Side-chain recognition between a minibinder and a CopG domain protein

A leucine just before the end of the target chain stood out at this site, surrounded by nonpolar side chains from separate parts of the binder. The target was a ribbon-helix-helix CopG domain-containing protein from Pseudomonadota, and its partner was an 83-residue minibinder. Nothing was measured in the laboratory: all structures and binding effects were predicted by computation.

Target sequence: MNAIDTGRSTKKVRLNADLAPDVAQALEDLARAQGVSLSEAVRRAISTESYLQRQRSAGSKVLLEEDGKLRELVFLR

Starting binder sequence: SPNLLAILAVRNAMALLMRRYRREGAPKAAEEFEKVAQEFVAIMEKGPYTDEDFDEFASKSNAVAKKAGKPELIFPKNPLPPQ

That leucine, target L76, lay against binder A13, F54, F57, F75 and L80. A binder loop paired with the target's strand through backbone hydrogen bonds from binder E72 and I74, while the binder's first helix made polar contacts with target G59, K61 and R77. Each design was compared with the reference, the best design up to that point, initially the starting sequence.

The mutation A13M lengthened a first-helix alanine that rested against target L76. The design underperformed by a wide margin in silico. Methionine reached target V74, F75 and L76, but binder N12 and R23 lost their hydrogen bonds to the backbone of target R77 and G59. The larger side chain may have displaced the helix.

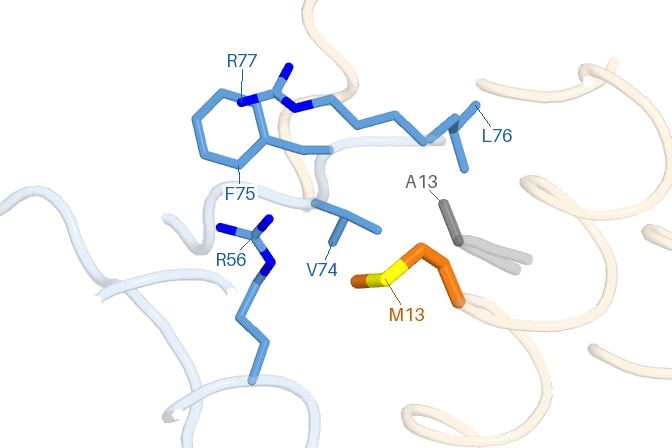
A13M near target V74, F75 and L76, with the old side chain gray, the new one orange and target residues blue. In every panel, a dashed line is a polar contact in that particular model; some don't hold up in repeat predictions, and the text doesn't count them.

R20A, E72D and I74L were made together. Binder R20 lay against target K61 and formed a salt bridge with target E72. In the pairing loop, binder E72 bridged to target K69, and I74 touched target R71 and L73. The combination was computed to be strongly unfavorable. The binder could not be placed reliably, so neither a particular contact nor a single mutation could be blamed.

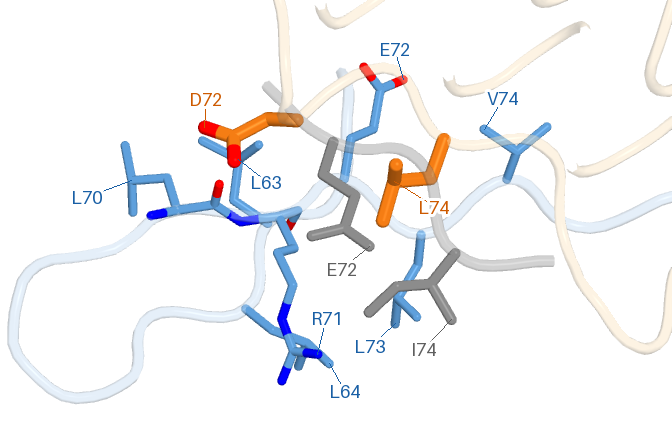
I74L and E72D, overlaid on the reference pose beside target L64 and L70 through V74.

Another design combined N12W, A13F and P79W. Binder N12 had hydrogen-bonded to the backbone of target R77, A13 had touched target L76, and loop residue P79 had only grazed both. The set was predicted to impair binding severely. The aromatic rings met target V74, L76 and R77, but binder F54 and F57 left L76, and R23 lost its bond to target G59. Crowding at position 13 would fit the A13M result, although it was not isolated here.

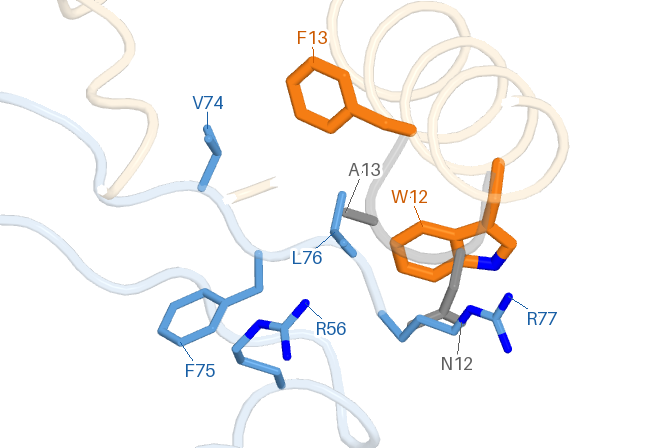
A13F and N12W with target R56 and V74 through R77.

L16E put an acid in place of a first-helix leucine that scarcely reached target R56. It was predicted to improve binding, and this design became the reference. Glutamate formed a salt bridge with R56, probably suiting the positively charged group better than a hydrocarbon had. Other contacts shifted too: binder A9 met target L76 and I74 met target L64, while binder R23 and F57 lost their partners.

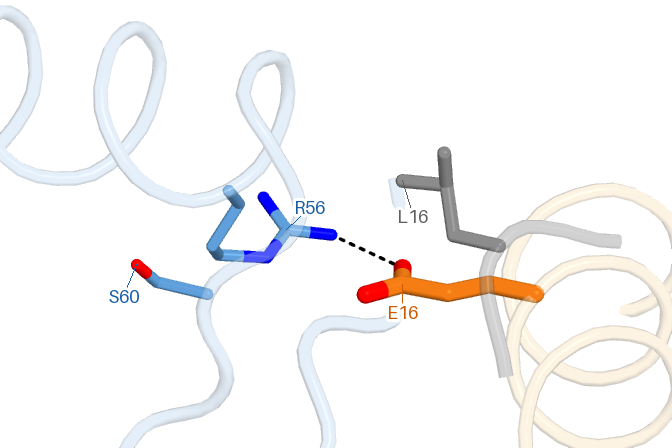
L16E beside target R56 and S60.

Farther along that helix, E24T replaced the glutamate paired with target K61. Predicted binding was essentially unchanged, and E24 stayed. Threonine made no lasting contact with the target, suggesting that this salt bridge contributed little, as is common when water competes for the charges.

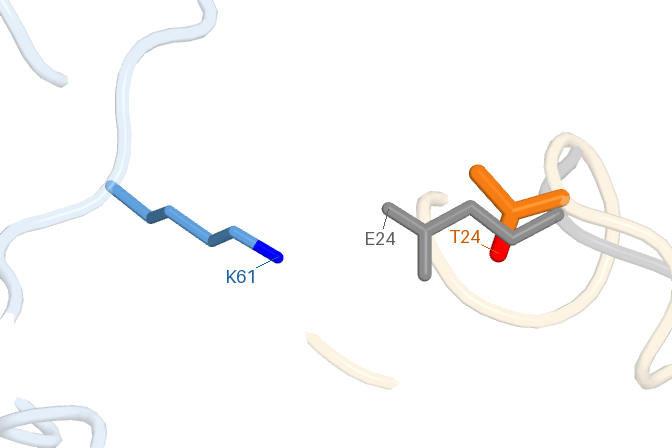
E24T and target K61.

P79M exchanged a loop proline that, in the reference, leaned on target L76. The design outperformed the reference in silico and replaced it. Methionine lay against target L73 and F75, although binder N12 lost its hydrogen bond to target R77. A flexible, nonpolar side chain could plausibly cover hydrophobic surface beyond the reach of the proline ring.

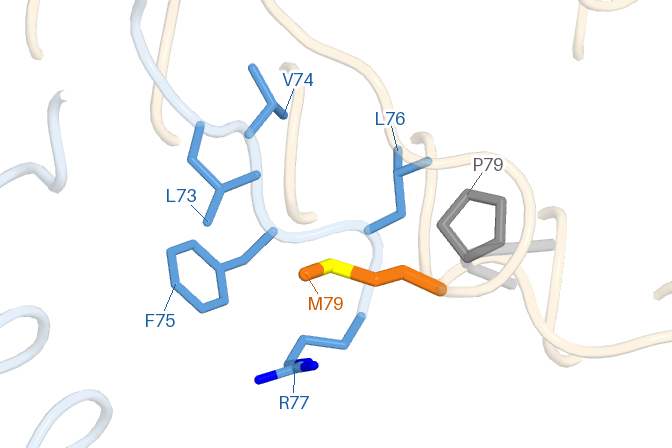
P79M alongside target L73 through R77.

A13G removed the methyl group that touched target L76. The computed effect was neutral, and the reference stood. Glycine hardly contacted the target, but binder A9 and N12 gained hydrogen bonds to the backbone of target R77. These may have offset the lost nonpolar contact.

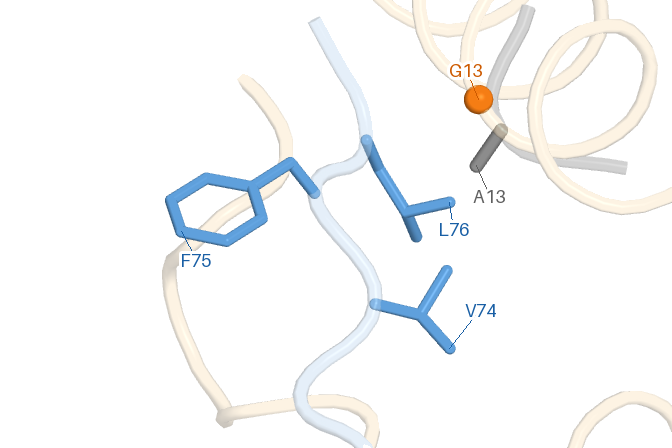
A13G facing target V74, F75 and L76.

A helical turn earlier, A9G trimmed an alanine lying against target L76 and R77. Affinity was expected to stay about the same, so the mutation was not kept. Glycine formed a backbone hydrogen bond with R77, apparently an even trade for the side-chain contact.

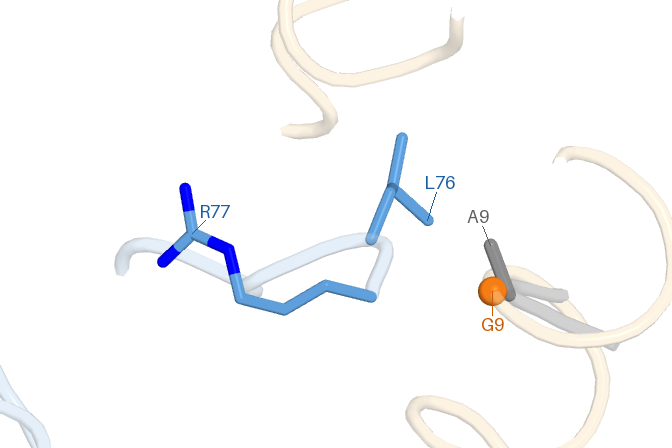
A9G next to target L76 and R77.

L80S placed a small polar residue where a loop leucine had contacted target L76. This was expected to reduce affinity. Serine only brushed L76, probably leaving part of its hydrophobic surface uncovered.

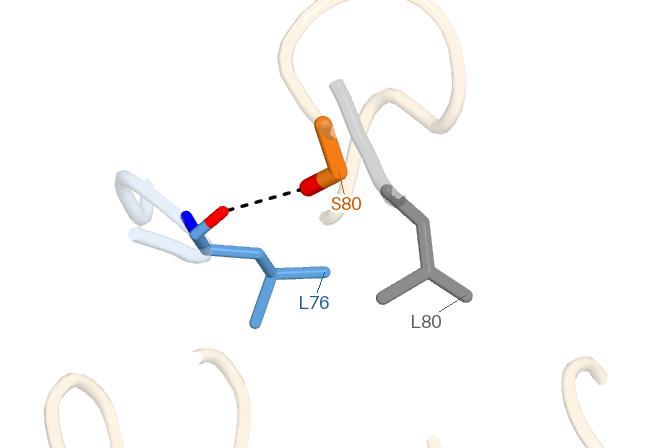
L80S and target L76.

The next design joined A13G, R20N and F57W. Binder A13 touched target L76, R20 paired with target E72 while sitting near the like charge of target K61, and F57, in the third helix, had no persistent target contact. The combination was computed to be favorable, and all three mutations entered the reference. Tryptophan reached L76, which binder F54 and F75 released, while G13 and N20 made only marginal contact. Binder N12 and R23 regained their hydrogen bonds to the target backbone. Since A13G alone had been neutral, the gain may have come from the larger ring, from relief of charge repulsion, or from the mutations acting together.

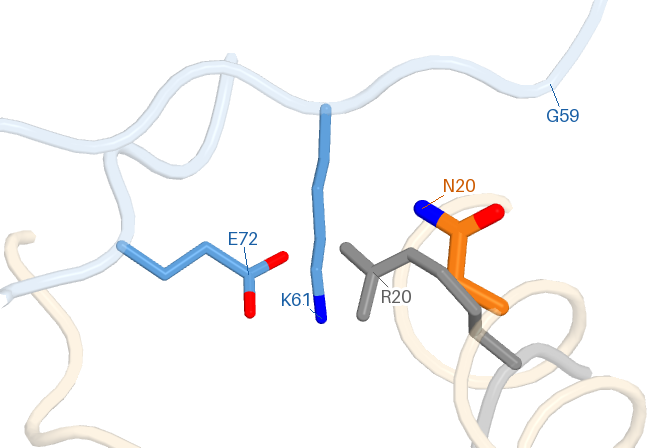
R20N among target G59, K61 and E72.

E24W substituted a large aromatic residue for the acid that bridged to target K61. The design underperformed in silico. Tryptophan made little contact with K61, and binder R23 lost its bond to target G59. Because threonine had given up the salt bridge without penalty, bulk disturbing this end of the helix was the likelier cause.

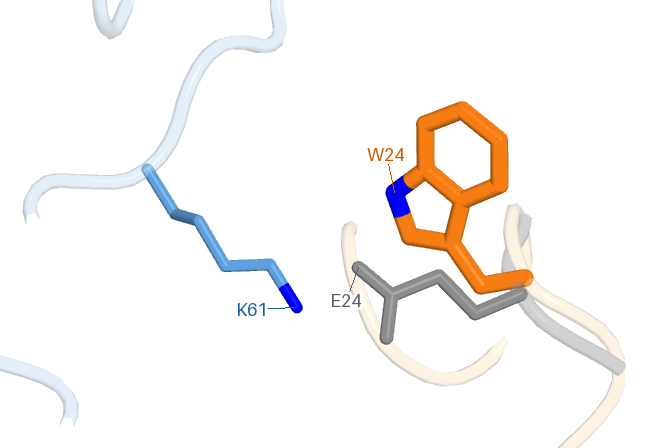
E24W near target K61.

I74L moved the branch point of a binder loop side chain nestled against target L64, R71 and L73. No appreciable change in binding was predicted, and isoleucine remained. Leucine preserved those contacts and the backbone bonds to target E72 and V74. Either aliphatic shape seemed to fit, making I74L an unlikely sole cause of the earlier result with R20A and E72D.

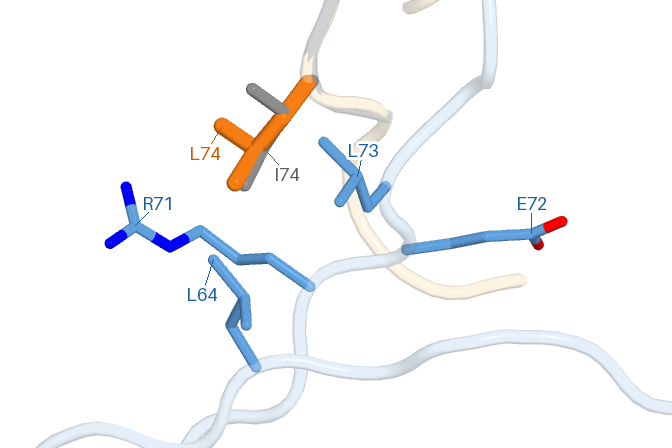
I74L against target L64, R71, E72 and L73.

L80W enlarged the loop leucine beside target L76. The mutation was predicted to impair binding. Tryptophan still touched L76 and binder F75 returned to it, but M79 lost the contact it had by then made there. Taken with L80S, this suggested that position 80 needed a nonpolar side chain of moderate size.

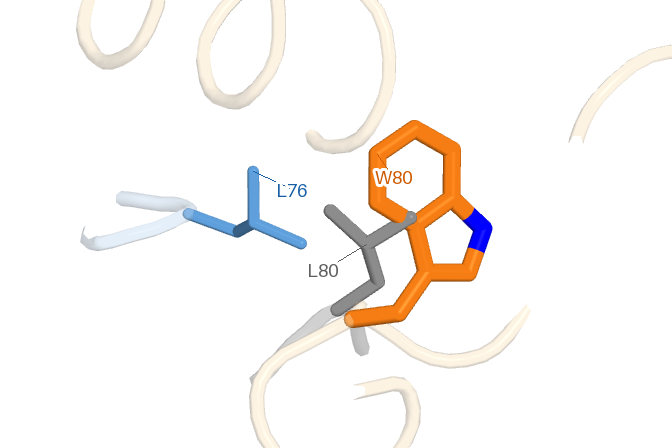
L80W beside target L76.

A26E added a charge at a binder loop position with no regular target contact. The design ran level with the reference in silico and was set aside. Glutamate found no partner either, presumably because it lay too far from the target.

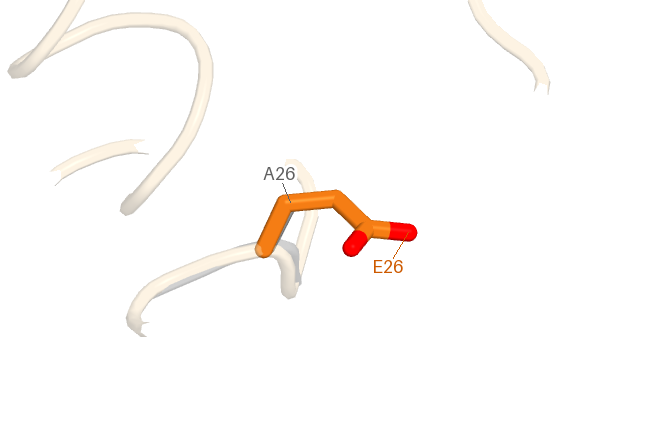
A26E, with no target residue near enough to draw.

E24D shortened the acid paired with target K61. Its computed effect was negligible, and E24 was retained. Aspartate kept the salt bridge, while binder R23 came near the like charge of K61. The length of the acid appeared to matter little.

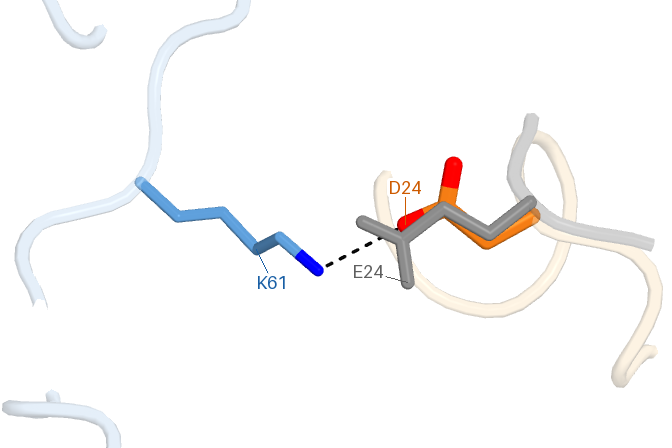
D24 from the E24D mutation, with target K61.

L8W changed a first-helix leucine that only skimmed target R77. Expected affinity held steady, leaving the reference in place. Tryptophan engaged R77 no more closely, so its extra surface probably went unused.

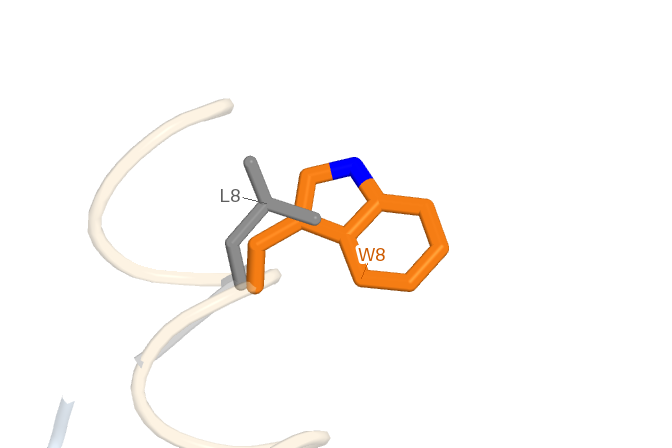
L8W, with no target residue within drawing range.

R19E reversed the charge of a first-helix arginine at the fringe of target R56. The mutation was computed to be neither favorable nor unfavorable and was not adopted. Glutamate made no stable target contact, although binder L17 now touched target V74. Unlike position 16, this position seemed poorly placed to pair with R56.

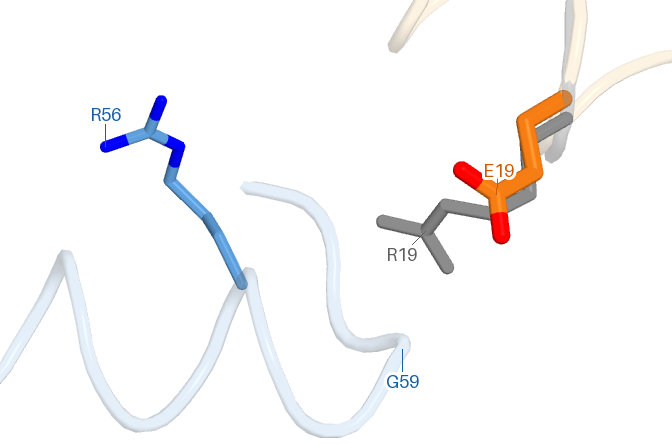
R19E with target R56 and G59.

L8A cut back the leucine at the edge of target R77. Predicted binding again changed little, and L8 stayed. Alanine made the same faint contact as leucine and tryptophan, implying that size mattered little here.

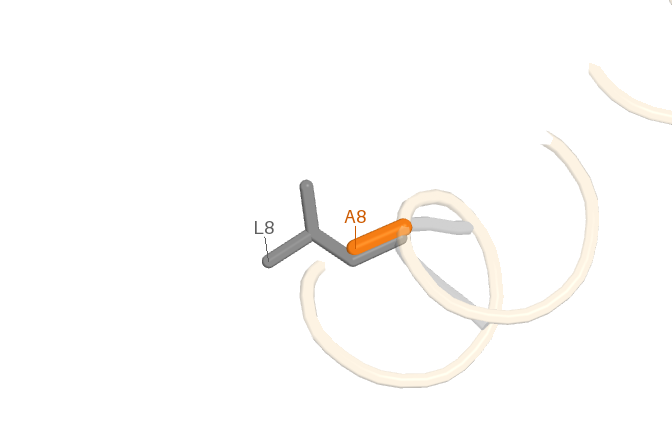
L8A, with no target residue close enough to appear.

A9G, A30V and F75L were introduced together. Binder A9 touched target L76 and R77, A30 in the second helix had no consistent target contact, and binder F75 rested on target V74. The design matched the reference in silico without replacing it. Glycine again bonded to the R77 backbone, valine stayed uninvolved, and leucine met target V74 and L76. Binder F54 and P76 also reached L76, while binder L73 left target E72. The rearranged contacts appeared to balance out.

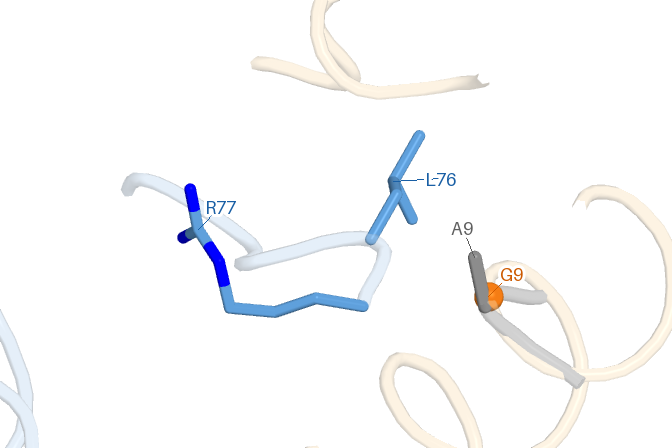
A9G with target L76 and R77.

The best design overall carried A13G, L16E, R20N, F57W and P79M, and it far outperformed the starting sequence in silico, with a confidently predicted interface.

Final binder sequence: SPNLLAILAVRNGMAELMRNYRREGAPKAAEEFEKVAQEFVAIMEKGPYTDEDFDEWASKSNAVAKKAGKPELIFPKNMLPPQ

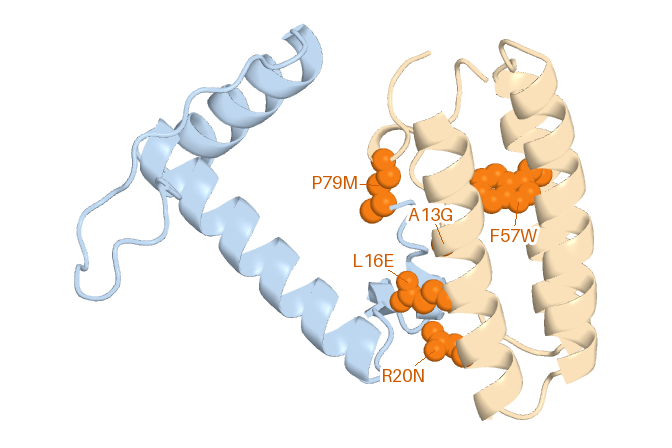
The whole final complex, with the target pale blue, the binder pale orange and side chains that differ from the start as orange spheres.

The predictions favored a binder that paired with the target's strand and enclosed its hydrophobic tail. Binder E72 and I74 supplied the backbone pairing, with isoleucine or leucine serving equally at 74. Binder A9, W57, M79 and L80 surrounded target L76, and the flexible methionine also covered target L73 and F75. An acid at binder position 16, opposite target R56, was favored, whereas the acid at 24 was dispensable. Binder N12 and R23 added hydrogen bonds to the target backbone. Tryptophan at 57 and a neutral residue at 20 were supported only as a set with G13.

The predictions also favored keeping binder positions 9 and 13 as small as alanine or glycine. They argued against bulk at 13, tryptophan at 24, and either a small polar residue or a large aromatic one at 80, while the changes tried at peripheral positions 8, 19 and 26 offered no computed gain.